# Reshaping a nanobody against Xenopus thioredoxin

The target is Xenopus thioredoxin: MNQVNDCDELDCVLKKSGRKLVVVALSSKRCGYCKLTTPYLESLIQHMPDVVFIKADVSESQELLEKFKCTGLPAFHFFHNNNRVYFFQGANTEFLGKKIQELRRLCN

The starting binder is a 120-residue nanobody: QVQLQESGGGLVQPGGSLRLSCAASGSIGSIDAMGWYRQDPGKGRELVALITENGGTMYAGSVKGRFTISRDNAKNTVYLEMSSLKPEDTAVYYCNAADWSGPYPPKEFWGQGTQVTVSS

This is the structural model for those sequences.
Amino acid sequence: MNQVNDCDELDCVLKKSGRKLVVVALSSKRCGYCKLTTPYLESLIQHMPDVVFIKADVSESQELLEKFKCTGLPAFHFFHNNNRVYFFQGANTEFLGKKIQELRRLCN
Amino acid sequence: QVQLQESGGGLVQPGGSLRLSCAASGSIGSIDAMGWYRQDPGKGRELVALITENGGTMYAGSVKGRFTISRDNAKNTVYLEMSSLKPEDTAVYYCNAADWSGPYPPKEFWGQGTQVTVSS
């Protein structure tokens, strides 16, 4: 899974993603539940070449923390055509998987 | 609290057109996205179309090119223009609004639904 460390790297990936759904997973090294959700997202990559998955580590970047107004982890931001189309916070992998499937069907 | 009221459903022949409306009222200032879901009897709700505060739109593949979502900010109303309707589009259509401003799961608001029936 590609990692971005600042807003410039994030913006570059978003611009290059075309019409694909982009899932930005906010994490930190101290986030216990991120150890569950990150491997879950990595398991989806093999079956979802039409979705771009990005890990954004907010412990290394105050600007990412402020850009996303992050108040808790893990957090997931969904983009299509450079617009945020959904957001939620929490370690619910069932909901995460359902939302990814729902939104990816709309990104063609 | 946000209240959503759908209208515009009905019975129409295949190939026909309908316009659904969803009027939002109450504490509407923090709504980040609105959309339409539909539900067949015995199935879960399916996201059909979504429009964000910035005007970005998304459509399910099964309706792309036939349905158009739009919003009128002055009226706090979202529309779904449906054309070239097929029997497979028969469902209850629900308006949805999402508020992502909080730190927890998004606040979602739902209308009561409006029936669309496509039949000869």

The site combines a target strand, Asn83 to Gln89, with a helix bearing Phe95, Lys99, Glu102 and Leu106. Initially, the binder's CDR2 and CDR3 loops cover the strand, while its framework Tyr37 and Leu47 meet the helix.

Every structure and effect here comes from computer prediction, not measurement. Numbering is sequential along each chain, with no antibody scheme. Replaced residues are the binder's, and those they touch are the target's. The parent is the best design so far.

## 1. P103K

Pro103, in CDR3, has no lasting target contact. Is the P103K variant predicted to be a stronger or weaker binder than the parent?

Neither; they look equivalent, and the parent stays. Lysine also finds no partner, which probably explains the tie.

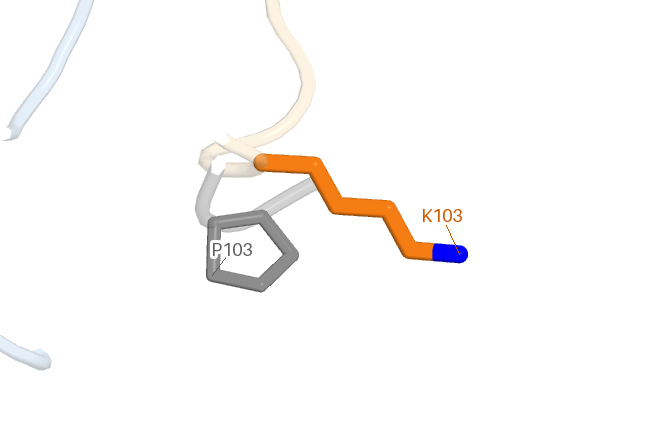
P103K, with no target residue near enough to draw; close-ups show old side chains gray, new ones orange and target residues blue. Here and below, any dashes link polar atoms that lie close in one sampled model; the text follows the consensus of the predictions, so the two can differ.

## 2. W100F and P105G

In CDR3, Trp100 rests on Val85, Tyr86 and Phe87, while Pro105 has no steady partner. Would the W100F/P105G variant be expected to outcompete the parent?

Yes, plausibly, and it becomes the parent. Phe100 covers Arg84, Val85 and Phe87, and Gly105 grazes Phe87 and Phe88. Binder Asn54 gains a hydrogen bond to Asn83, and binder Tyr104 a backbone bond to Gln89. Glycine's flexibility may let the loop meet the strand, though neither replacement is tested alone.

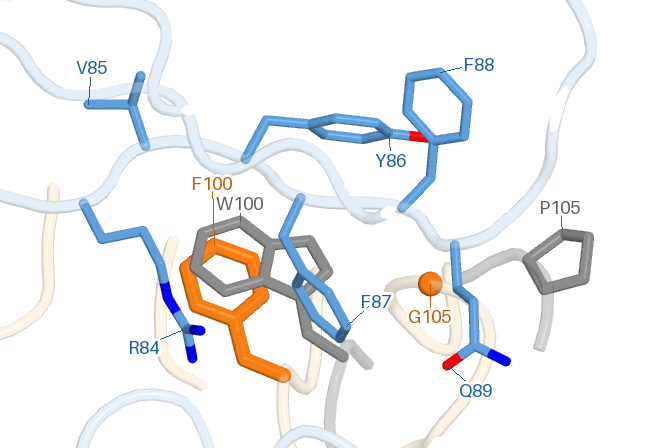
W100F and P105G beside target residues Arg84 to Gln89.

## 3. E108I

Glu108, late in CDR3, only brushes Tyr86. Would a colleague be right to expect poorer binding from the E108I variant?

Yes, predicted binding is far poorer, and the parent stays. The variant has no reliable pose. So faint a contact hardly explains this, though a branched hydrocarbon may suit the spot less than a flexible acid.

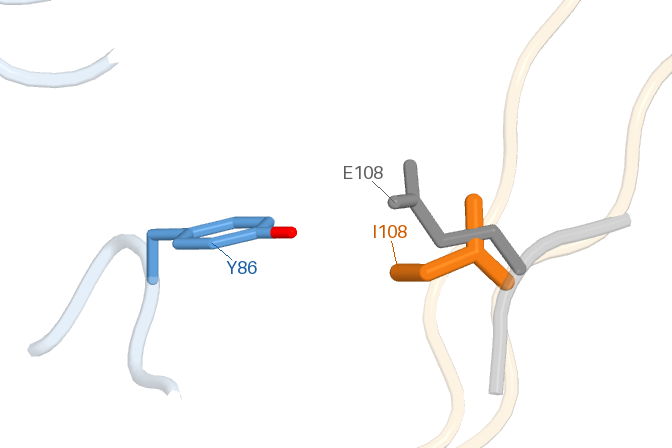
E108I beside target Tyr86.

## 4. G102D and G105A

Both these CDR3 glycines skim Phe87, and Gly105 also skims Phe88. Is the G102D/G105A variant predicted to bind more tightly than the parent?

No, far less tightly, so it is dropped. The binder shifts, neither new residue holds a contact, and binder Asn54 loses its bond to Asn83. Added side chains may crowd the loop or restrict its bends; either could be responsible.

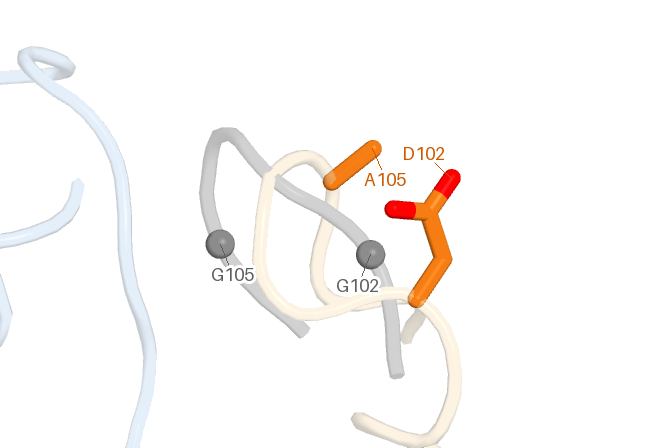
G102D and G105A, with no target residue in drawing range.

## 5. N54R and Y104I

Asn54 in CDR2 hydrogen-bonds to Asn83, and Tyr104 lies against Gln89, bonded backbone to backbone. Is the N54R/Y104I variant expected to bind less well than the parent?

No, it is predicted to bind better, and both replacements are kept. Ile104 preserves the packing and backbone bond, which evidently need no aromatic ring. Arg54 scarcely reaches Asn83, so the contacts leave the gain unexplained.

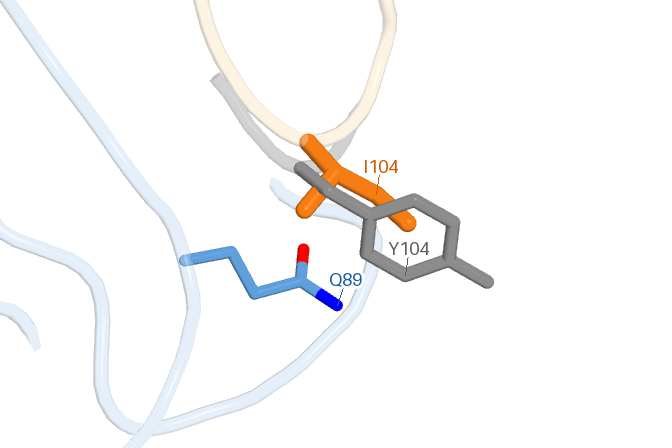
Y104I beside target Gln89.

## 6. I104Y and P106I

Ile104 holds Gln89, and Pro106 sits on Tyr86 and Phe87. Do I104Y and P106I together hurt or help predicted binding?

They hurt greatly, and the parent stays. No dependable pose emerges. Tyrosine served at 104 earlier, so suspicion falls on Ile106, whose branched side chain may fit the aromatic patch poorly.

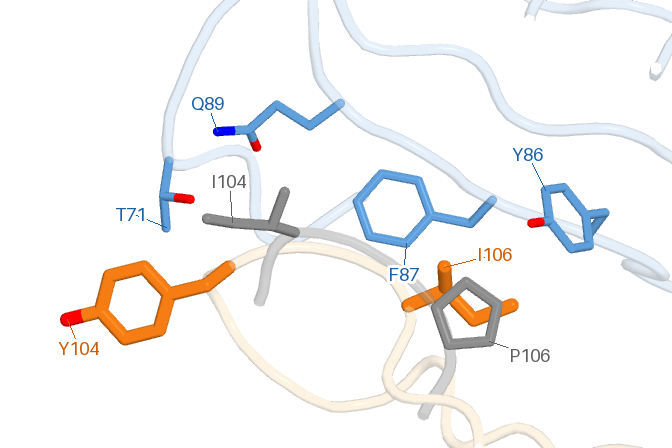
I104Y and P106I with target Thr71, Tyr86, Phe87 and Gln89.

## 7. F100W and I104G

Phe100 covers Arg84, Val85 and Phe87, while Ile104 packs against and bonds to Gln89. Is the F100W/I104G variant modelled as stronger or weaker than the parent?

Much weaker, and it is set aside. Its placement on the target is uncertain. Tryptophan fitted in the starting design, so glycine at 104, next to Gly105, may leave the loop too slack.

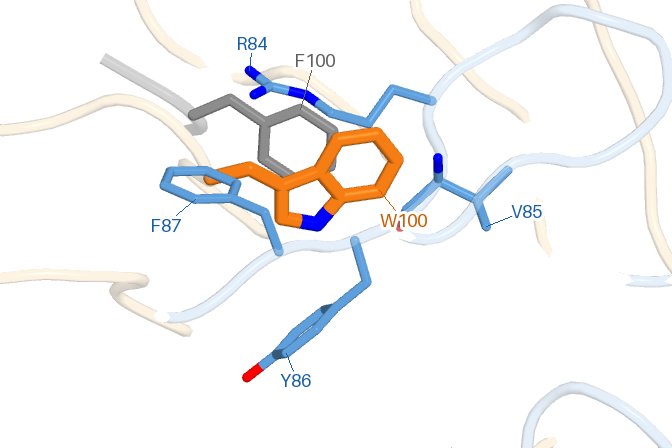
F100W beside target Arg84 to Phe87.

## 8. R54Q and P106L

Arg54 grazes Asn83, and Pro106 rests on Tyr86 and Phe87. Would the R54Q/P106L variant be expected to outcompete the parent?

No, it would plausibly lose by a wide margin, so the parent stays. Gln54 has no steady partner. Leu106 reaches Tyr86, Phe88 and Phe95, but the binder moves, and its Leu50 and Phe100 leave Val85. Leucine may gain its contacts at the expense of the overall fit.

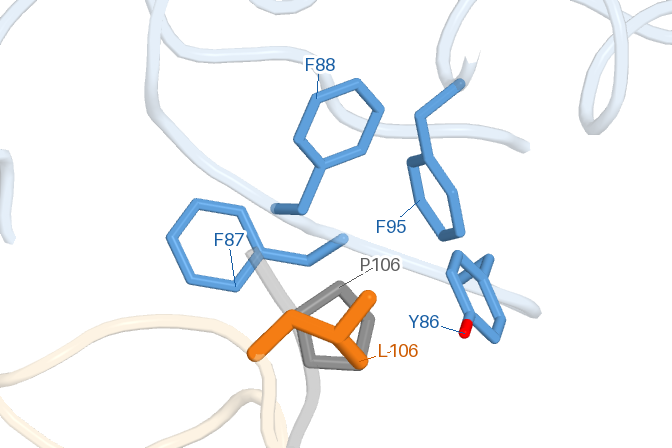
P106L among target Tyr86, Phe87, Phe88 and Phe95.

## 9. T52V and P106L

Thr52 in CDR2 lightly touches Asn83, Arg84 and Val85; Pro106 still lies on Tyr86 and Phe87. Is it fair to expect poorer binding from the T52V/P106L variant?

Yes, predicted binding falls, and it is dropped. Val52 meets Val85 and Leu106 finds the same three rings, but binder Ile104 loses its hold on Gln89. Leucine is common to two losses, suggesting it displaces the loop, though it is never tested alone.

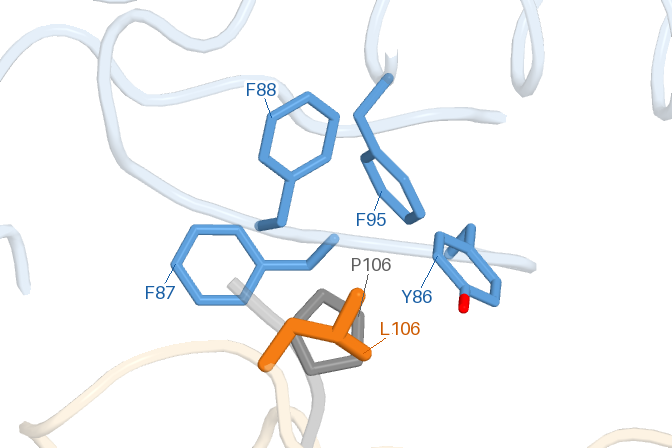
P106L beside target Tyr86 to Phe88 and Phe95.

## 10. A33V

Ala33, in CDR1, makes no lasting contact. Is the A33V variant predicted to bind more tightly than the parent?

Yes, and it becomes the parent. Val33 reaches Val85, probably filling a hydrophobic gap that alanine leaves open. The gain comes despite lost hydrogen bonds from binder Tyr37 to Glu102 and binder Glu108 to Tyr86.

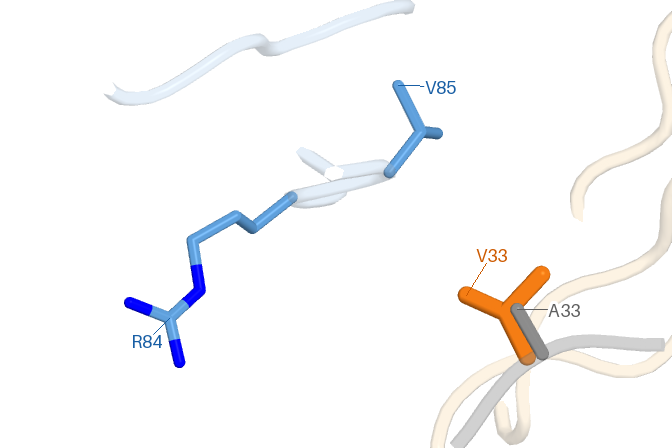
A33V beside target Arg84 and Val85.

## 11. T52E and G56S

In CDR2, Thr52 now leans on Asn83, which Gly56 just brushes. Is the T52E/G56S variant expected to bind less well than the parent?

Yes, less well, so the parent stays. Both new residues keep similar contacts with Asn83, but binder Val33 loses Val85. A charged glutamate may be awkward beside that hydrophobic spot, though serine could share the blame.

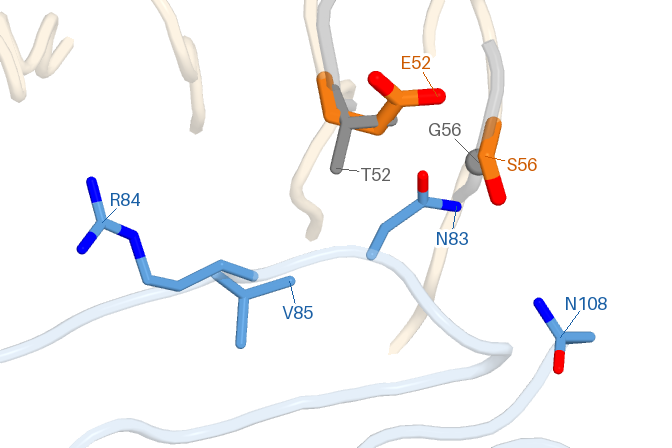
T52E and G56S with target Asn83, Arg84, Val85 and Asn108.

## 12. E53N

Glu53, in CDR2, has no steady partner. Does E53N hurt or help predicted binding?

Neither, and it is not kept. Asn53 is equally unengaged, so the charge here seems unimportant. A new backbone bond between binder Tyr59 and target Cys107 brings no evident benefit.

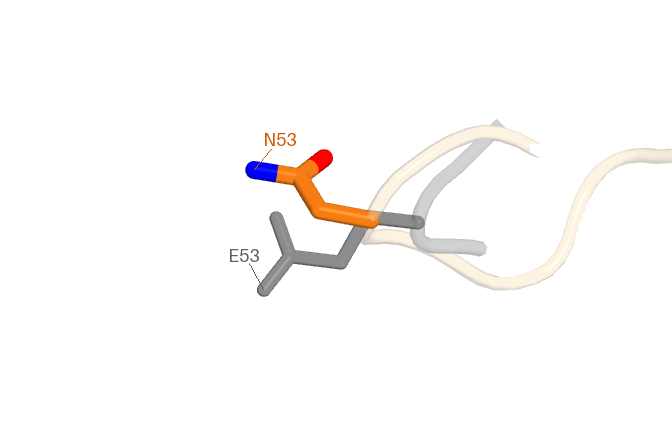
E53N, with no target residue close enough to show.

## 13. M34T

Met34, in CDR1, makes no regular contact with the target. Is the M34T variant modelled as stronger or weaker than the parent?

Neither; they look equivalent, and the parent stays. Thr34 also stays clear of the target. This position usually points into a nanobody's core, which may explain the indifference.

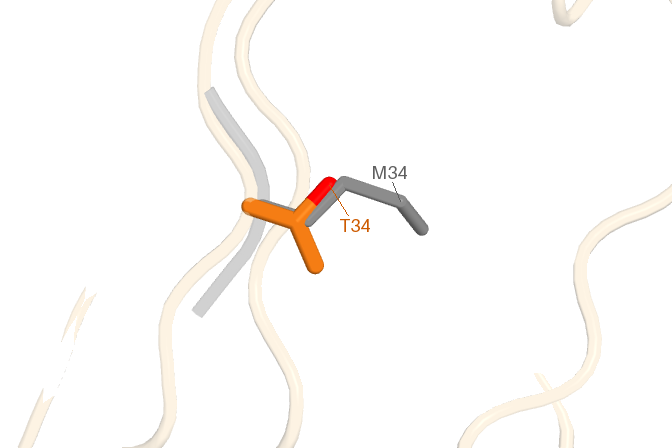
M34T, with no target residue in drawing range.

## 14. G56I, F100W and K107N

Gly56 grazes Asn83, Phe100 spans Arg84 to Phe87, and Lys107 in CDR3 has no steady partner. Would the G56I/F100W/K107N variant be expected to outcompete the parent?

Yes, plausibly, and all three replacements carry forward. Ile56 packs against Asn83, Trp100 covers the same stretch, and Asn107 remains free. Binder Val33 moves from Val85 to Tyr86, and binder Tyr37 gains hydrogen bonds to Lys99 and Glu102. Fuller coverage of the strand may help, but the credit cannot be divided.

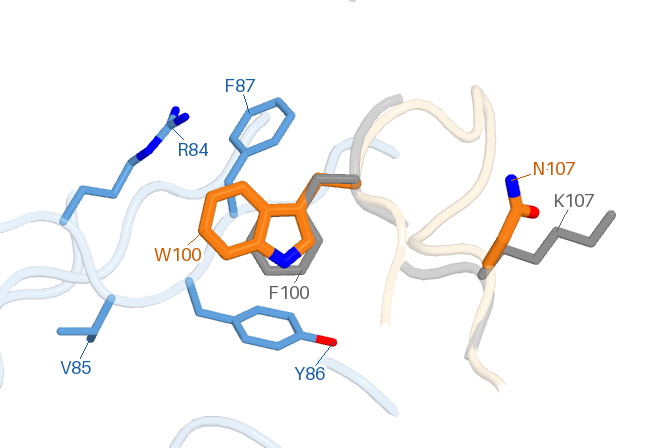
F100W and K107N with target Arg84 to Phe87.

## 15. G102A, P103R and P106E

Gly102 skims Gln89, Pro103 skims Gln89 and Gly90, and Pro106 nestles against Tyr86, Phe88 and Phe95. Would a colleague be right to expect poorer binding from the G102A/P103R/P106E variant?

No, predicted binding is comparable, and the parent stays. None of the new residues holds a contact, and binder Gly105 loses its backbone bond to Gln89. Binder Ile104, however, settles against Phe88, Gly90 and Asn92, perhaps compensating. Proline at 106 is therefore not indispensable.

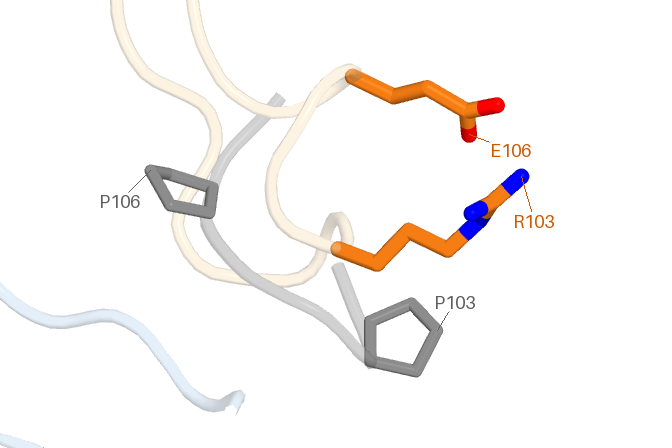
P103R and P106E, with no target residue near enough to draw.

## 16. I104A

In the parent, Ile104 only brushes Gln89 and Gly90. Is the I104A variant predicted to bind more tightly?

No, about as tightly, so isoleucine stays. Alanine makes the same light contacts, suggesting that bulk here adds little in this parent.

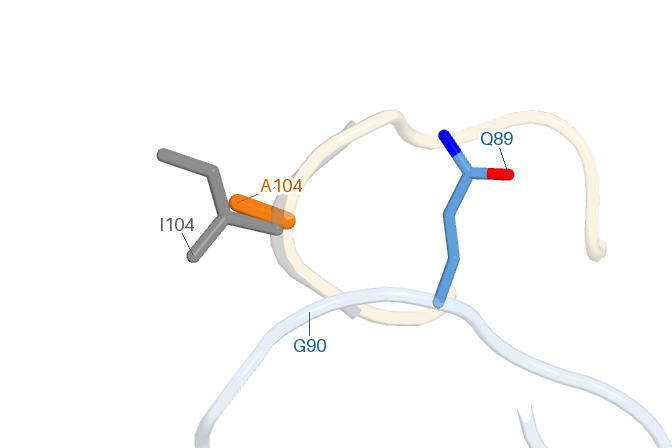
I104A beside target Gln89 and Gly90.

## 17. A98M and E108N

In CDR3, Ala98 sits against Tyr86, while Glu108 lies on Phe95 and forms a salt bridge with Lys99. Is the A98M/E108N variant expected to bind less well than the parent?

Yes, far less well, and it is dropped. The binder shifts: Met98 meets Tyr86 and Phe87, Asn108 meets Phe87, and binder Tyr37 loses both its bonds to the helix. Methionine may be too bulky, and neutral asparagine cannot form the salt bridge; either could contribute.

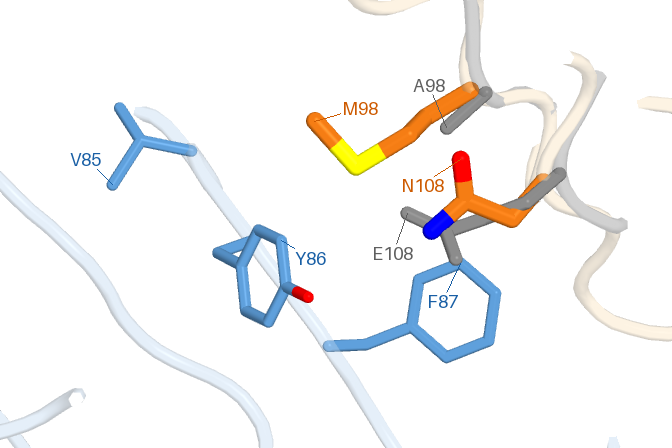
A98M and E108N with target Val85, Tyr86 and Phe87.

## What this target wants

The best design overall is variant 14: QVQLQESGGGLVQPGGSLRLSCAASGSIGSIDVMGWYRQDPGKGRELVALITERGITMYAGSVKGRFTISRDNAKNTVYLEMSSLKPEDTAVYYCNAADWSGPIGPNEFWGQGTQVTVSS

It carries A33V, N54R, G56I, Y104I, P105G and K107N, with Trp100 restored. Its modelled interface is confident, and its predicted binding far exceeds the starting design's.

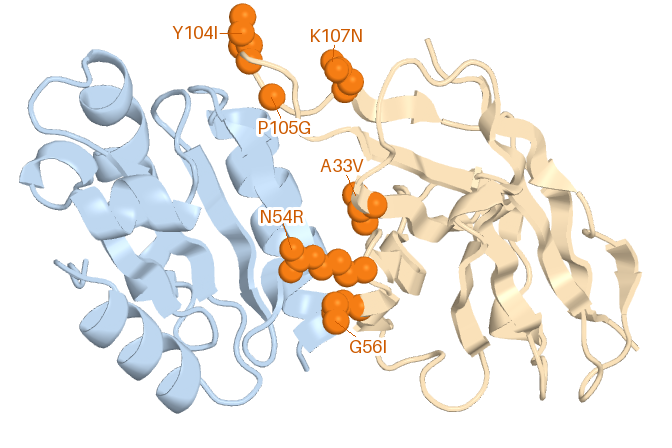
The final complex, target pale blue and binder pale orange, with side chains that differ from the start as orange spheres.

The predictions favor largely hydrophobic cover for the target's strand. The binder supplies an aromatic ring at 100 across Arg84 to Phe87, Val33 and small Ala98 on Tyr86, Thr52 and Met58 on Val85, and Ile56 on Asn83. Its Gly105 bonds to the backbone of Gln89, and its compact Pro106 meets Tyr86, Phe88 and Phe95.

On the target's helix, they favor polar partners for the charges: binder Tyr37 for Lys99 and Glu102, and binder Glu108 for Lys99. The binder's Leu47 and Leu50 cover target Leu106.

Binder positions 34, 53 and 103 look tolerant, and 104 accepts alanine. The predictions argue against replacing Glu108. Leucine or isoleucine at 106, methionine at 98, glycine at 104, aspartate at 102, alanine at 105 and replacements of Thr52 also look risky, though each appears only alongside another change.